# Reading side-chain swaps in a minibinder against a HAD family hydrolase

The target, a HAD family hydrolase from Myxococcia: MRSGDVALFDLDGTLLDCNSGALWVTTEWRSGRIRSLDAAWAAWWLGRYSLGLGAGLDQVFETAVARLSGSKEAELDTRTRAWFTARVQSRLRPGGERALAWHRGRGDRLVLATTSSLYAAQAAKEAFGLDDVICTRFEVVDGVFTGRISQPALGDAKAERVFEWAAREAIALARCTFYTDSATDLRLLAAVGHPVAVHPDRLLRREALRRGWPVVTW

The starting minibinder, 69 residues long: MRSFDEFKDAISEYARKLGLDPEELARIMYDSFGSIEDFDGLSSEEKFRRLMRYFFEARGMDELAEIFR

Backbone model:
């Protein structure tokens, strides 16, 4: 039974009680795949993000992806899936699990809308039984990363990607619920019929109060 | 208690090594930790690492704090 409604979920800080990017950086640093200085640099930008200071994060992401140039997509995919199972899957919030179950029981389409890479997003899709993902995609030619982002999904780019997806799928945004913890998603929250702030950062909490959007803790 | 300029000077060399803006980093951290007095006898790198650990620990980001151990 399918309702025709859609539930859109952010991943980090929303479905998960953590930032999967932080877990990835520390995992890669401990394994020796990134240098301590590069891990420190990435950590600072993640710390800035946790304060609601998202400006410049797109360039940081571009820099990180540039380092993938010449490496094989299949190797990153395999490593990301193993990592997700080992470090990330258990971080699903109990409230997130209940929300997924509730929407699934209604026959809603469950869609991940995340800044995370395709590889993390697919791992989440499989682990949580989701129907679709809207995520950051890296450019691949003949199975090899070029070092470029082909489809960004940070901030307003995420909103644009969801708008394009909804148009292709003939889905009215008025029938969409969107769950997120971050003010970086305000444009998408303002566009959907059922915005929900989950453990919001300070700016999103203020805006949710002003606009009358529900605020929940999962 | 350290002045903002003393605080910024303590972290600037290593912040620049990481490609970070020392002014922005100092502003964010000084508001949180300007009263920390345990810098005496530490190299610039040791000061930076301690401050970054404190920053991330205070925010519950223990995984990231580990990088600065």

The site is mostly helical and largely hydrophobic. Small target residues such as Ala40, Ala43 and Gly47 lie beside bulky Trp44 and Leu51, while target Arg48 and Ser50 offer polar groups. All structures and outcomes here are computed, and none has been checked by experiment.

Each trial makes swaps in the parent sequence, meaning the best binder so far. Target residues are always marked as such; all others belong to the binder.

## Trial 1

Q: Phe55 in helix 3 lies against target Trp44, Gly47 and Leu51, and Phe68 in helix 4 covers target Ala40 and Ala43. What do p.Phe55Glu and p.Phe68Lys do?

A: Predicted affinity falls sharply, and no reliable binding pose emerges. Both swaps put charges where rings cover nonpolar surface, which is probably costly.

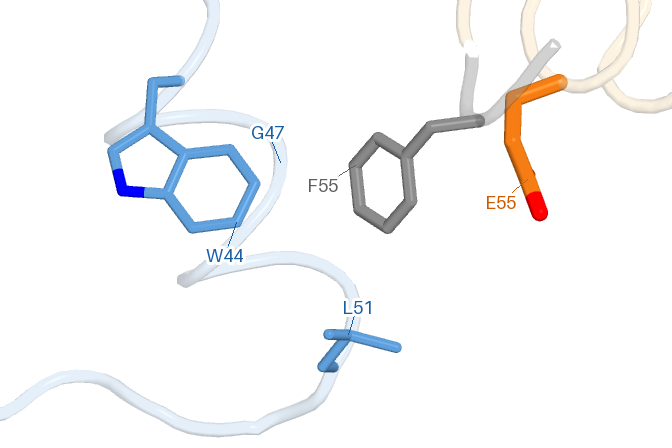
The p.Phe55Glu variant overlaid on the parent pose near target Trp44, Gly47 and Leu51, with the old side chain gray, the new one orange and target residues blue. Dashes in these pictures mark polar contacts in a single prediction; the text goes by what most predictions agree on, which may be fewer bonds.

## Trial 2

Q: In helix 4, Glu66 grazes target Trp29 and Arg30, while Ile67 contacts target Thr26, Trp29, Ala39 and Ala40. How do p.Glu66His and p.Ile67Leu fare?

A: The predicted effect is strongly negative. His66 stays peripheral, Leu67 loses target Ala40, and Met61 replaces Phe56 against target Gly47. These small shifts do not readily explain the drop.

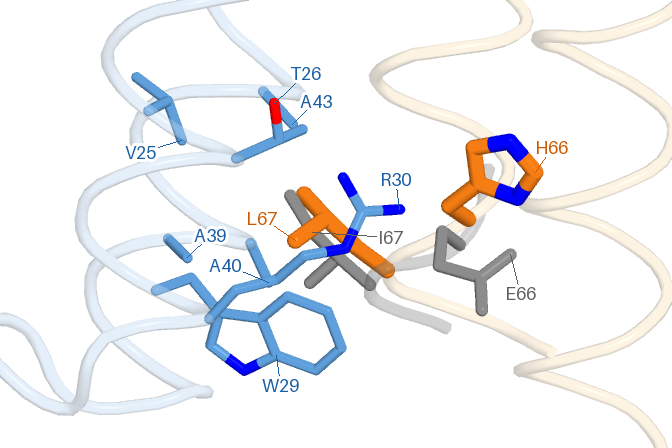
The swaps p.Ile67Leu and p.Glu66His beside target Thr26, Trp29, Arg30 and Ala40.

## Trial 3

Q: Glu24 in helix 2 rests against target Arg48 and forms a salt bridge with it; Glu66 skims target Trp29 and Arg30. What follows from p.Glu24Asp with p.Glu66His?

A: The pair is predicted to destabilize the complex greatly. The shorter Asp24 keeps only the salt bridge, and His66 hydrogen-bonds to target Arg30, but Arg59 loses its hydrogen bonds to target Ser50. His66, shared with trial 2, is a suspect, though never tested alone.

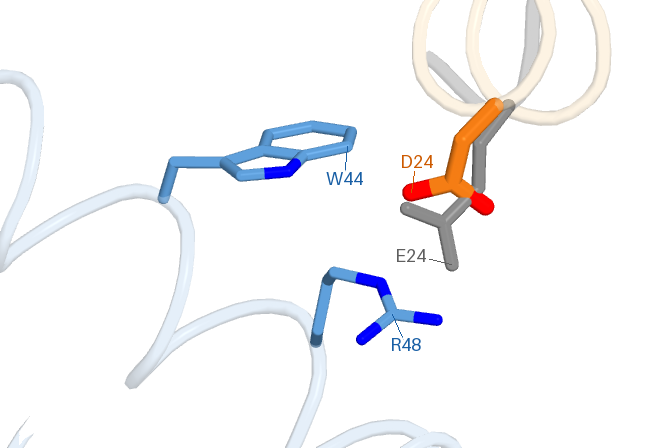
The swap p.Glu24Asp with target Trp44 and Arg48.

## Trial 4

Q: Two loop residues, Leu20 and Met61, touch target Trp44 and Ser50 respectively. What happens with p.Leu20Phe and p.Met61Phe?

A: Predicted affinity falls. Phe20 leaves target Trp44 for target Ala40 and Trp41, Leu18 loses target Ala40, and Phe61 adds target Ala22. The rings may disturb existing packing more than they add to it.

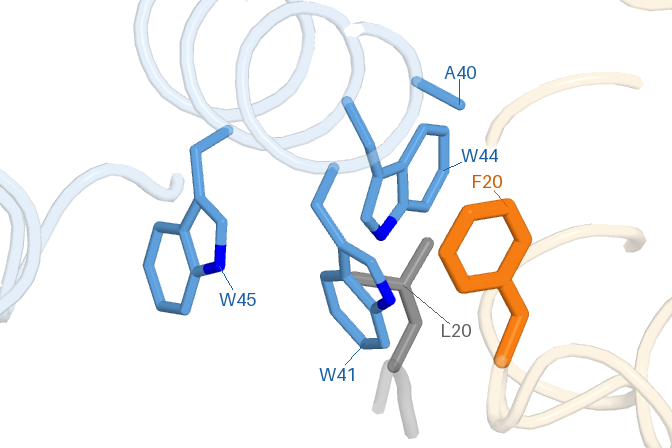
The swap p.Leu20Phe among target Ala40, Trp41, Trp44 and Trp45.

## Trial 5

Q: Leu25 in helix 2 meets target Trp44, and Phe56 in helix 3 meets target Ala43 and Gly47. What comes of p.Leu25Glu and p.Phe56Tyr?

A: The predicted effect is large and negative, leaving the binder's placement uncertain. A carboxylate and a hydroxyl would plausibly have to shed water here without finding polar partners.

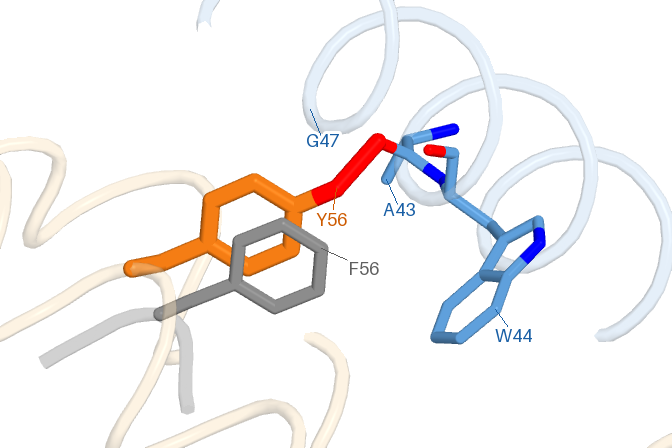
The swap p.Phe56Tyr near target Ala43, Trp44 and Gly47.

## Trial 6

Q: Lys17 in helix 1 brushes target Leu37, and Leu25 sits against target Trp44. What do p.Lys17Ala and p.Leu25Met do?

A: Predicted affinity rises, and this variant becomes the parent sequence. Both positions keep their partners, while Leu20, Ile28 and Met61 gain target Trp45, Arg48 and Leu46 respectively. Some contacts lapse, including Phe56 with target Gly47 and Ile67 with target Ala40. Flexible methionine may let its neighbours settle, although Ala17, which favors helices, could also contribute.

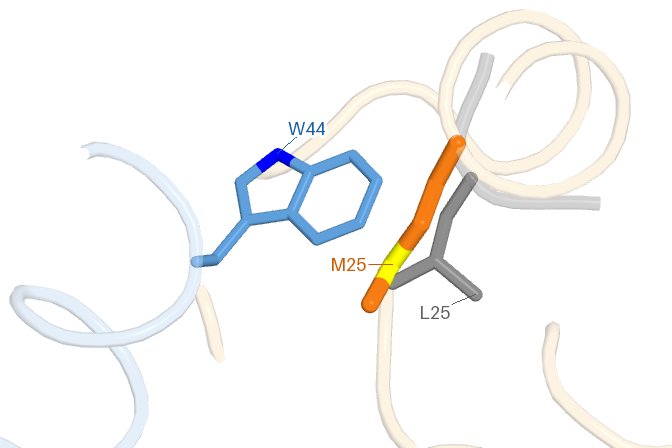
The swap p.Leu25Met against target Trp44.

## Trial 7

Q: Phe55 covers target Trp44, Gly47 and Leu51, while Ile67 touches target Thr26, Trp29 and Ala39. How do p.Phe55Leu and p.Ile67Val fare?

A: Predicted affinity falls steeply, with no dependable pose. Both replacements are hydrophobic but smaller, suggesting that size or shape matters in at least one place.

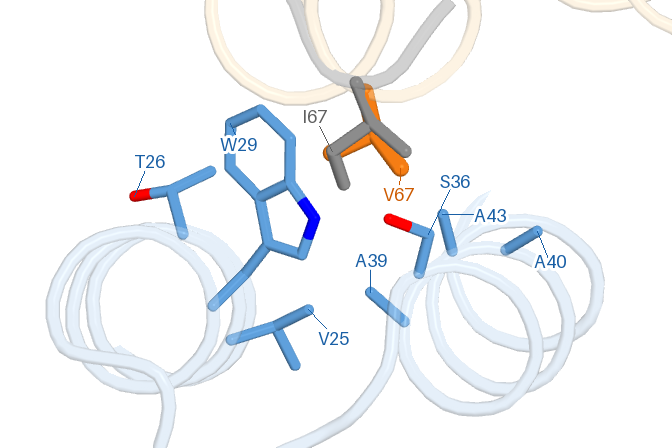
The swap p.Ile67Val near target Thr26, Trp29 and Ala39.

## Trial 8

Q: Glu24 pairs with target Arg48; Glu63 in helix 4 touches target Leu23 and forms a salt bridge with target Arg91. What follows from p.Glu24Gln and p.Glu63Pro?

A: These swaps are predicted to destabilize the complex severely. Both salt bridges disappear, and target Thr26 gains a hydrogen bond with the Pro63 backbone while losing Ile67. Lost charge pairing or proline's backbone constraint could be responsible.

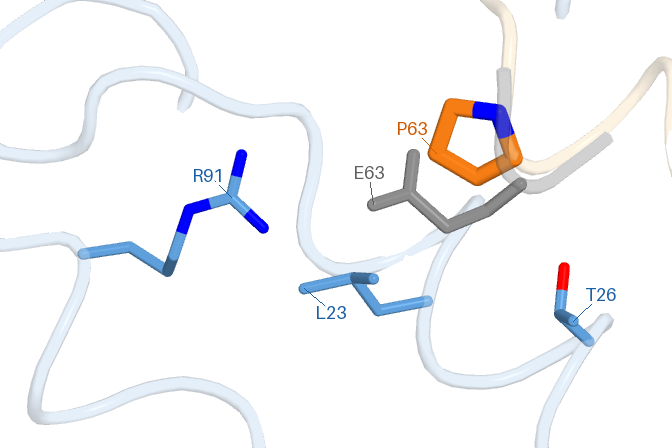
The swap p.Glu63Pro with target Leu23, Thr26 and Arg91.

## Trial 9

Q: Arg59 in helix 3 hydrogen-bonds to target Ser50 and leans on target Leu51; Glu66 hardly reaches target Trp29 and Arg30. What happens with p.Arg59Phe and p.Glu66Ile?

A: The predicted effect is strongly negative. Phe59 keeps target Leu51 but loses the hydrogen bond, and Ile66 meets target Thr26. Added nonpolar contact apparently cannot make up for the polar groups removed.

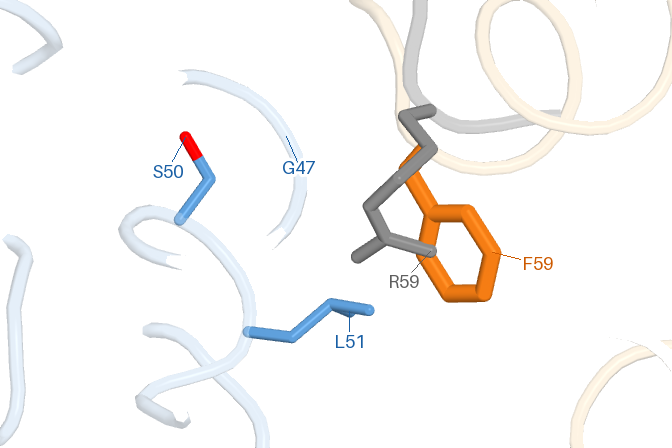
The swap p.Arg59Phe beside target Gly47, Ser50 and Leu51.

## Trial 10

Q: Met25 rests on target Trp44, and Glu63 engages target Leu23 and Arg91. What comes of p.Met25Asn and p.Glu63Tyr?

A: Predicted affinity falls a long way, and the binder cannot be placed with confidence. As in trial 5, a polar residue at position 25 may suit the target's indole ring poorly, though removing the Glu63 charge could matter too.

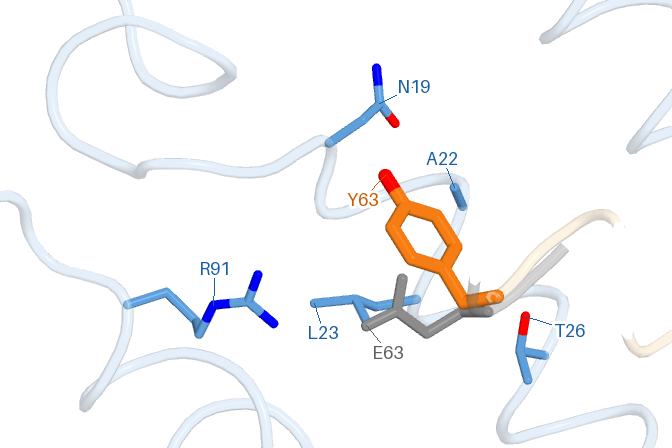
The swap p.Glu63Tyr near target Leu23, Thr26 and Arg91.

## Trial 11

Q: Leu20 contacts target Trp44 and Trp45, while Leu64 in helix 4 sits among target Ala22, Ala43 and Leu46. What do p.Leu20Trp and p.Leu64Trp do?

A: They are predicted to destabilize the complex greatly, and no trustworthy pose remains. Tryptophan is probably too bulky for one or both spaces, echoing the ring at position 20 in trial 4.

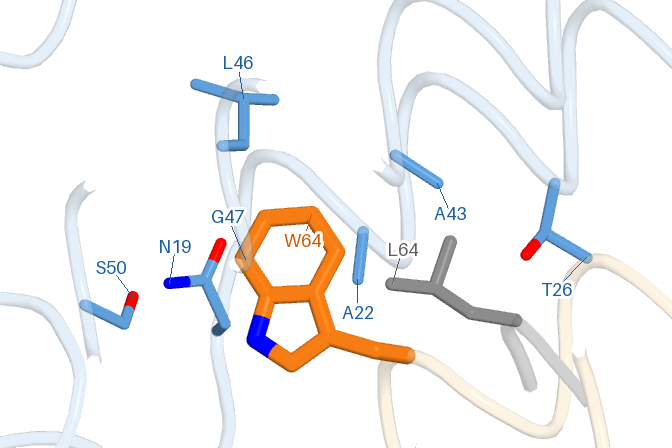
The swap p.Leu64Trp among target Ala22, Ala43 and Leu46.

## Trial 12

Q: Glu24 forms a salt bridge with target Arg48, and Phe56 touches target Ala43. How do p.Glu24Gly and p.Phe56Met fare?

A: Predicted affinity is essentially unchanged, so the parent sequence stays. Gly24 has no lasting target contact, Met56 keeps target Ala43, and Arg59 regains a hydrogen bond to the target Ser50 backbone. Neither the salt bridge nor the ring seems essential, though opposing effects could cancel.

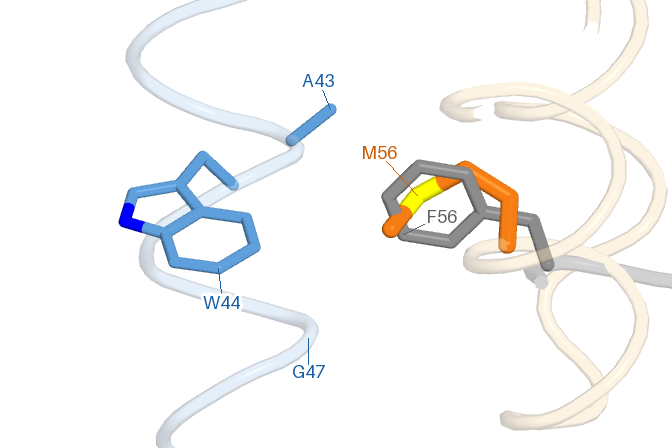
The swap p.Phe56Met near target Ala43, Trp44 and Gly47.

## Trial 13

Q: Arg16 in helix 1 has no consistent target partner, whereas Arg59 engages target Ser50 and Leu51. What follows from p.Arg16Glu and p.Arg59Gln?

A: The predicted effect is about neutral, and neither swap is kept. Gln59 preserves both the hydrogen bond and the packing, suggesting that these matter more here than positive charge.

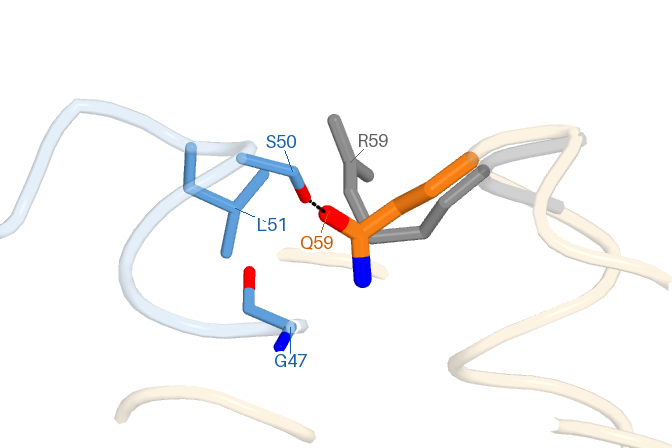
The swap p.Arg59Gln beside target Gly47, Ser50 and Leu51.

## Trial 14

Q: Met29 in helix 2 lies against target Trp44, and Phe56 against target Ala43. What happens with p.Met29Leu and p.Phe56Leu?

A: The pair is predicted to stabilize the complex, and both swaps enter the parent sequence. Each leucine keeps its predecessor's partner. Leu20 gains target Trp41, Arg59 bonds to the target Ser50 backbone again, and Met61 trades target Ser50 for target Gly47, while Ile67 loses target Thr26. Compact leucines may seat the helices better, but neither can be credited alone.

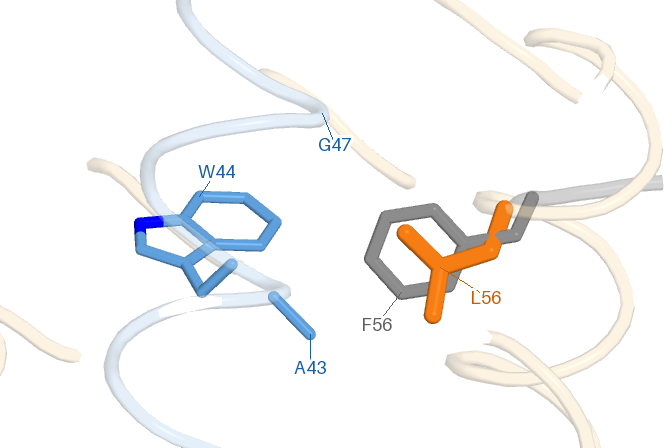
The swap p.Phe56Leu near target Ala43, Trp44 and Gly47.

## Trial 15

Q: Ile28 in helix 2 touches target Trp44, Arg48 and Leu53; Arg59 hydrogen-bonds to target Ser50 and contacts target Leu51. What comes of p.Ile28Met and p.Arg59His?

A: Predicted affinity falls sharply, with no convincing pose. Methionine lacks isoleucine's branched shape, and histidine may miss the hydrogen-bond geometry that arginine and glutamine both achieve.

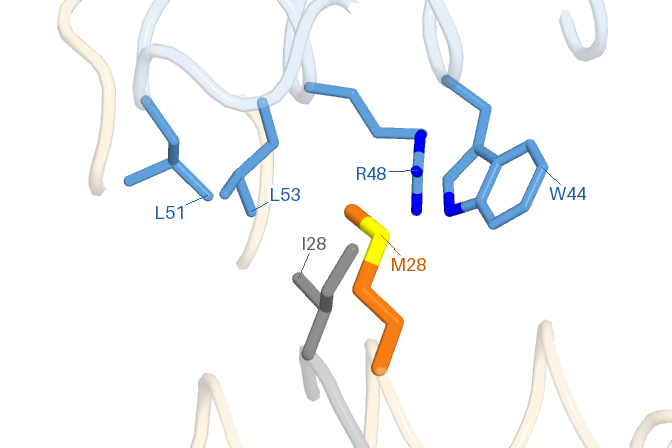
The swap p.Ile28Met with target Trp44, Arg48, Leu51 and Leu53.

## Trial 16

Q: Met61 nestles against target Ala22, Leu46 and Gly47, and Phe68 covers target Ala40 and Ala43. What do p.Met61Gln and p.Phe68Leu do?

A: The predicted effect is heavily negative, and the binding arrangement becomes uncertain. An amide in a nonpolar niche, reduced cover over the target alanines, or both could explain it.

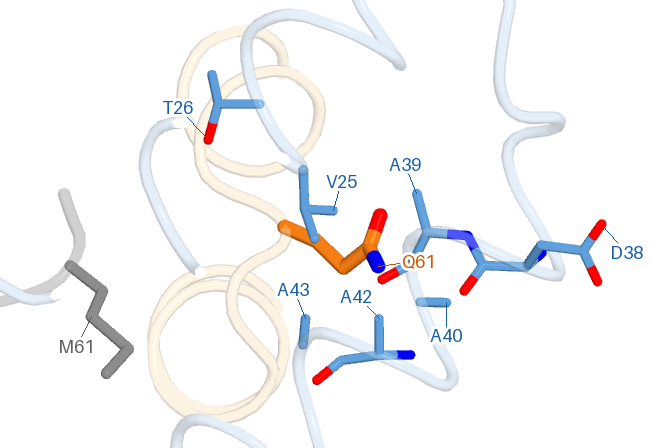
The p.Met61Gln variant overlaid on the parent pose, with target Val25, Thr26, Ala39 and Ala43.

## Trial 17

Q: Leu56 touches target Ala43, and Phe68 spans target Ala40 and Ala43. How do p.Leu56Ile and p.Phe68His fare?

A: Together they are predicted to destabilize the complex severely, leaving no reliable pose. Histidine is more polar than phenylalanine, and isoleucine branches close to the helix backbone; either may spoil the fit.

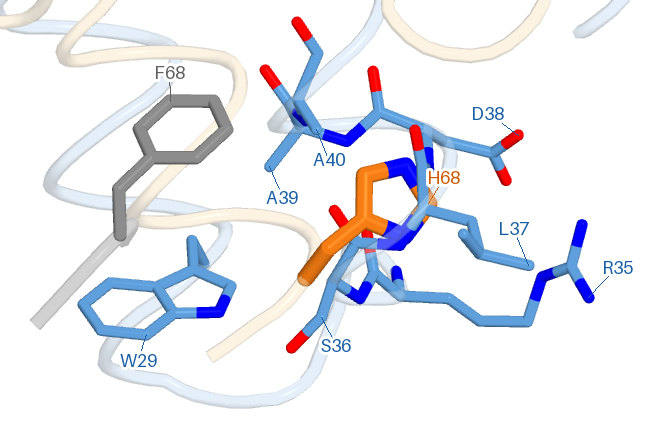
The p.Phe68His variant overlaid on the parent pose, with target Trp29, Ser36, Leu37 and Ala40.

## The resulting design and what the target wants

The best design overall comes from trial 14: MRSFDEFKDAISEYARALGLDPEEMARILYDSFGSIEDFDGLSSEEKFRRLMRYFLEARGMDELAEIFR

It carries p.Lys17Ala, p.Leu25Met, p.Met29Leu and p.Phe56Leu. Its predicted affinity is far above that of the start, and its interface is modelled with confidence.

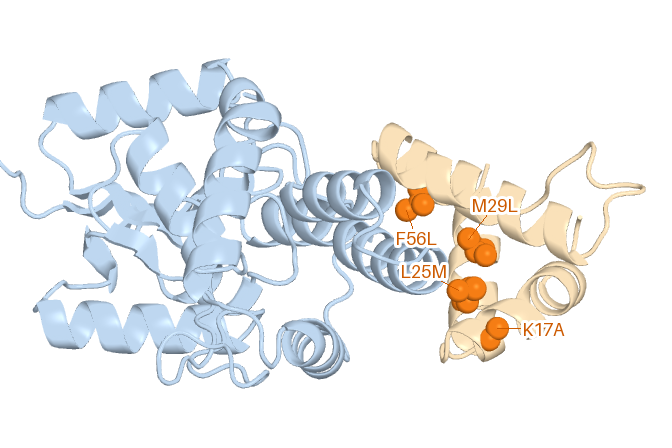
The whole final complex, with the target pale blue, the binder pale orange and side chains that differ from the start as orange spheres.

The predictions favor a hydrophobic collar around target Trp44, built from Leu20, Met25, Ile28, Leu29, Met52 and Phe55, with Leu18 covering nearby target Leu37, Ala40 and Trp41. Leu56, Leu64 and Phe68 converge on target Ala43, flanked by Met61 and Ile67. The favored pattern is phenylalanine at positions 55 and 68, with medium-sized, nonaromatic hydrophobic side chains at the rest.

Among the polar positions, the predictions favor a flexible hydrogen-bonding residue at 59, arginine or glutamine, facing target Ser50. They also favor keeping Glu66 and Glu63, the latter pairing with target Arg87 in the final model. The Glu24 salt bridge appears more negotiable.

Because every trial pairs two swaps, preferences at single positions remain inferences. With that limit, the predictions argue against putting charged or polar groups into the hydrophobic face, adding large rings at 20 or 64, or shrinking the side chains at 55, 67 and 68.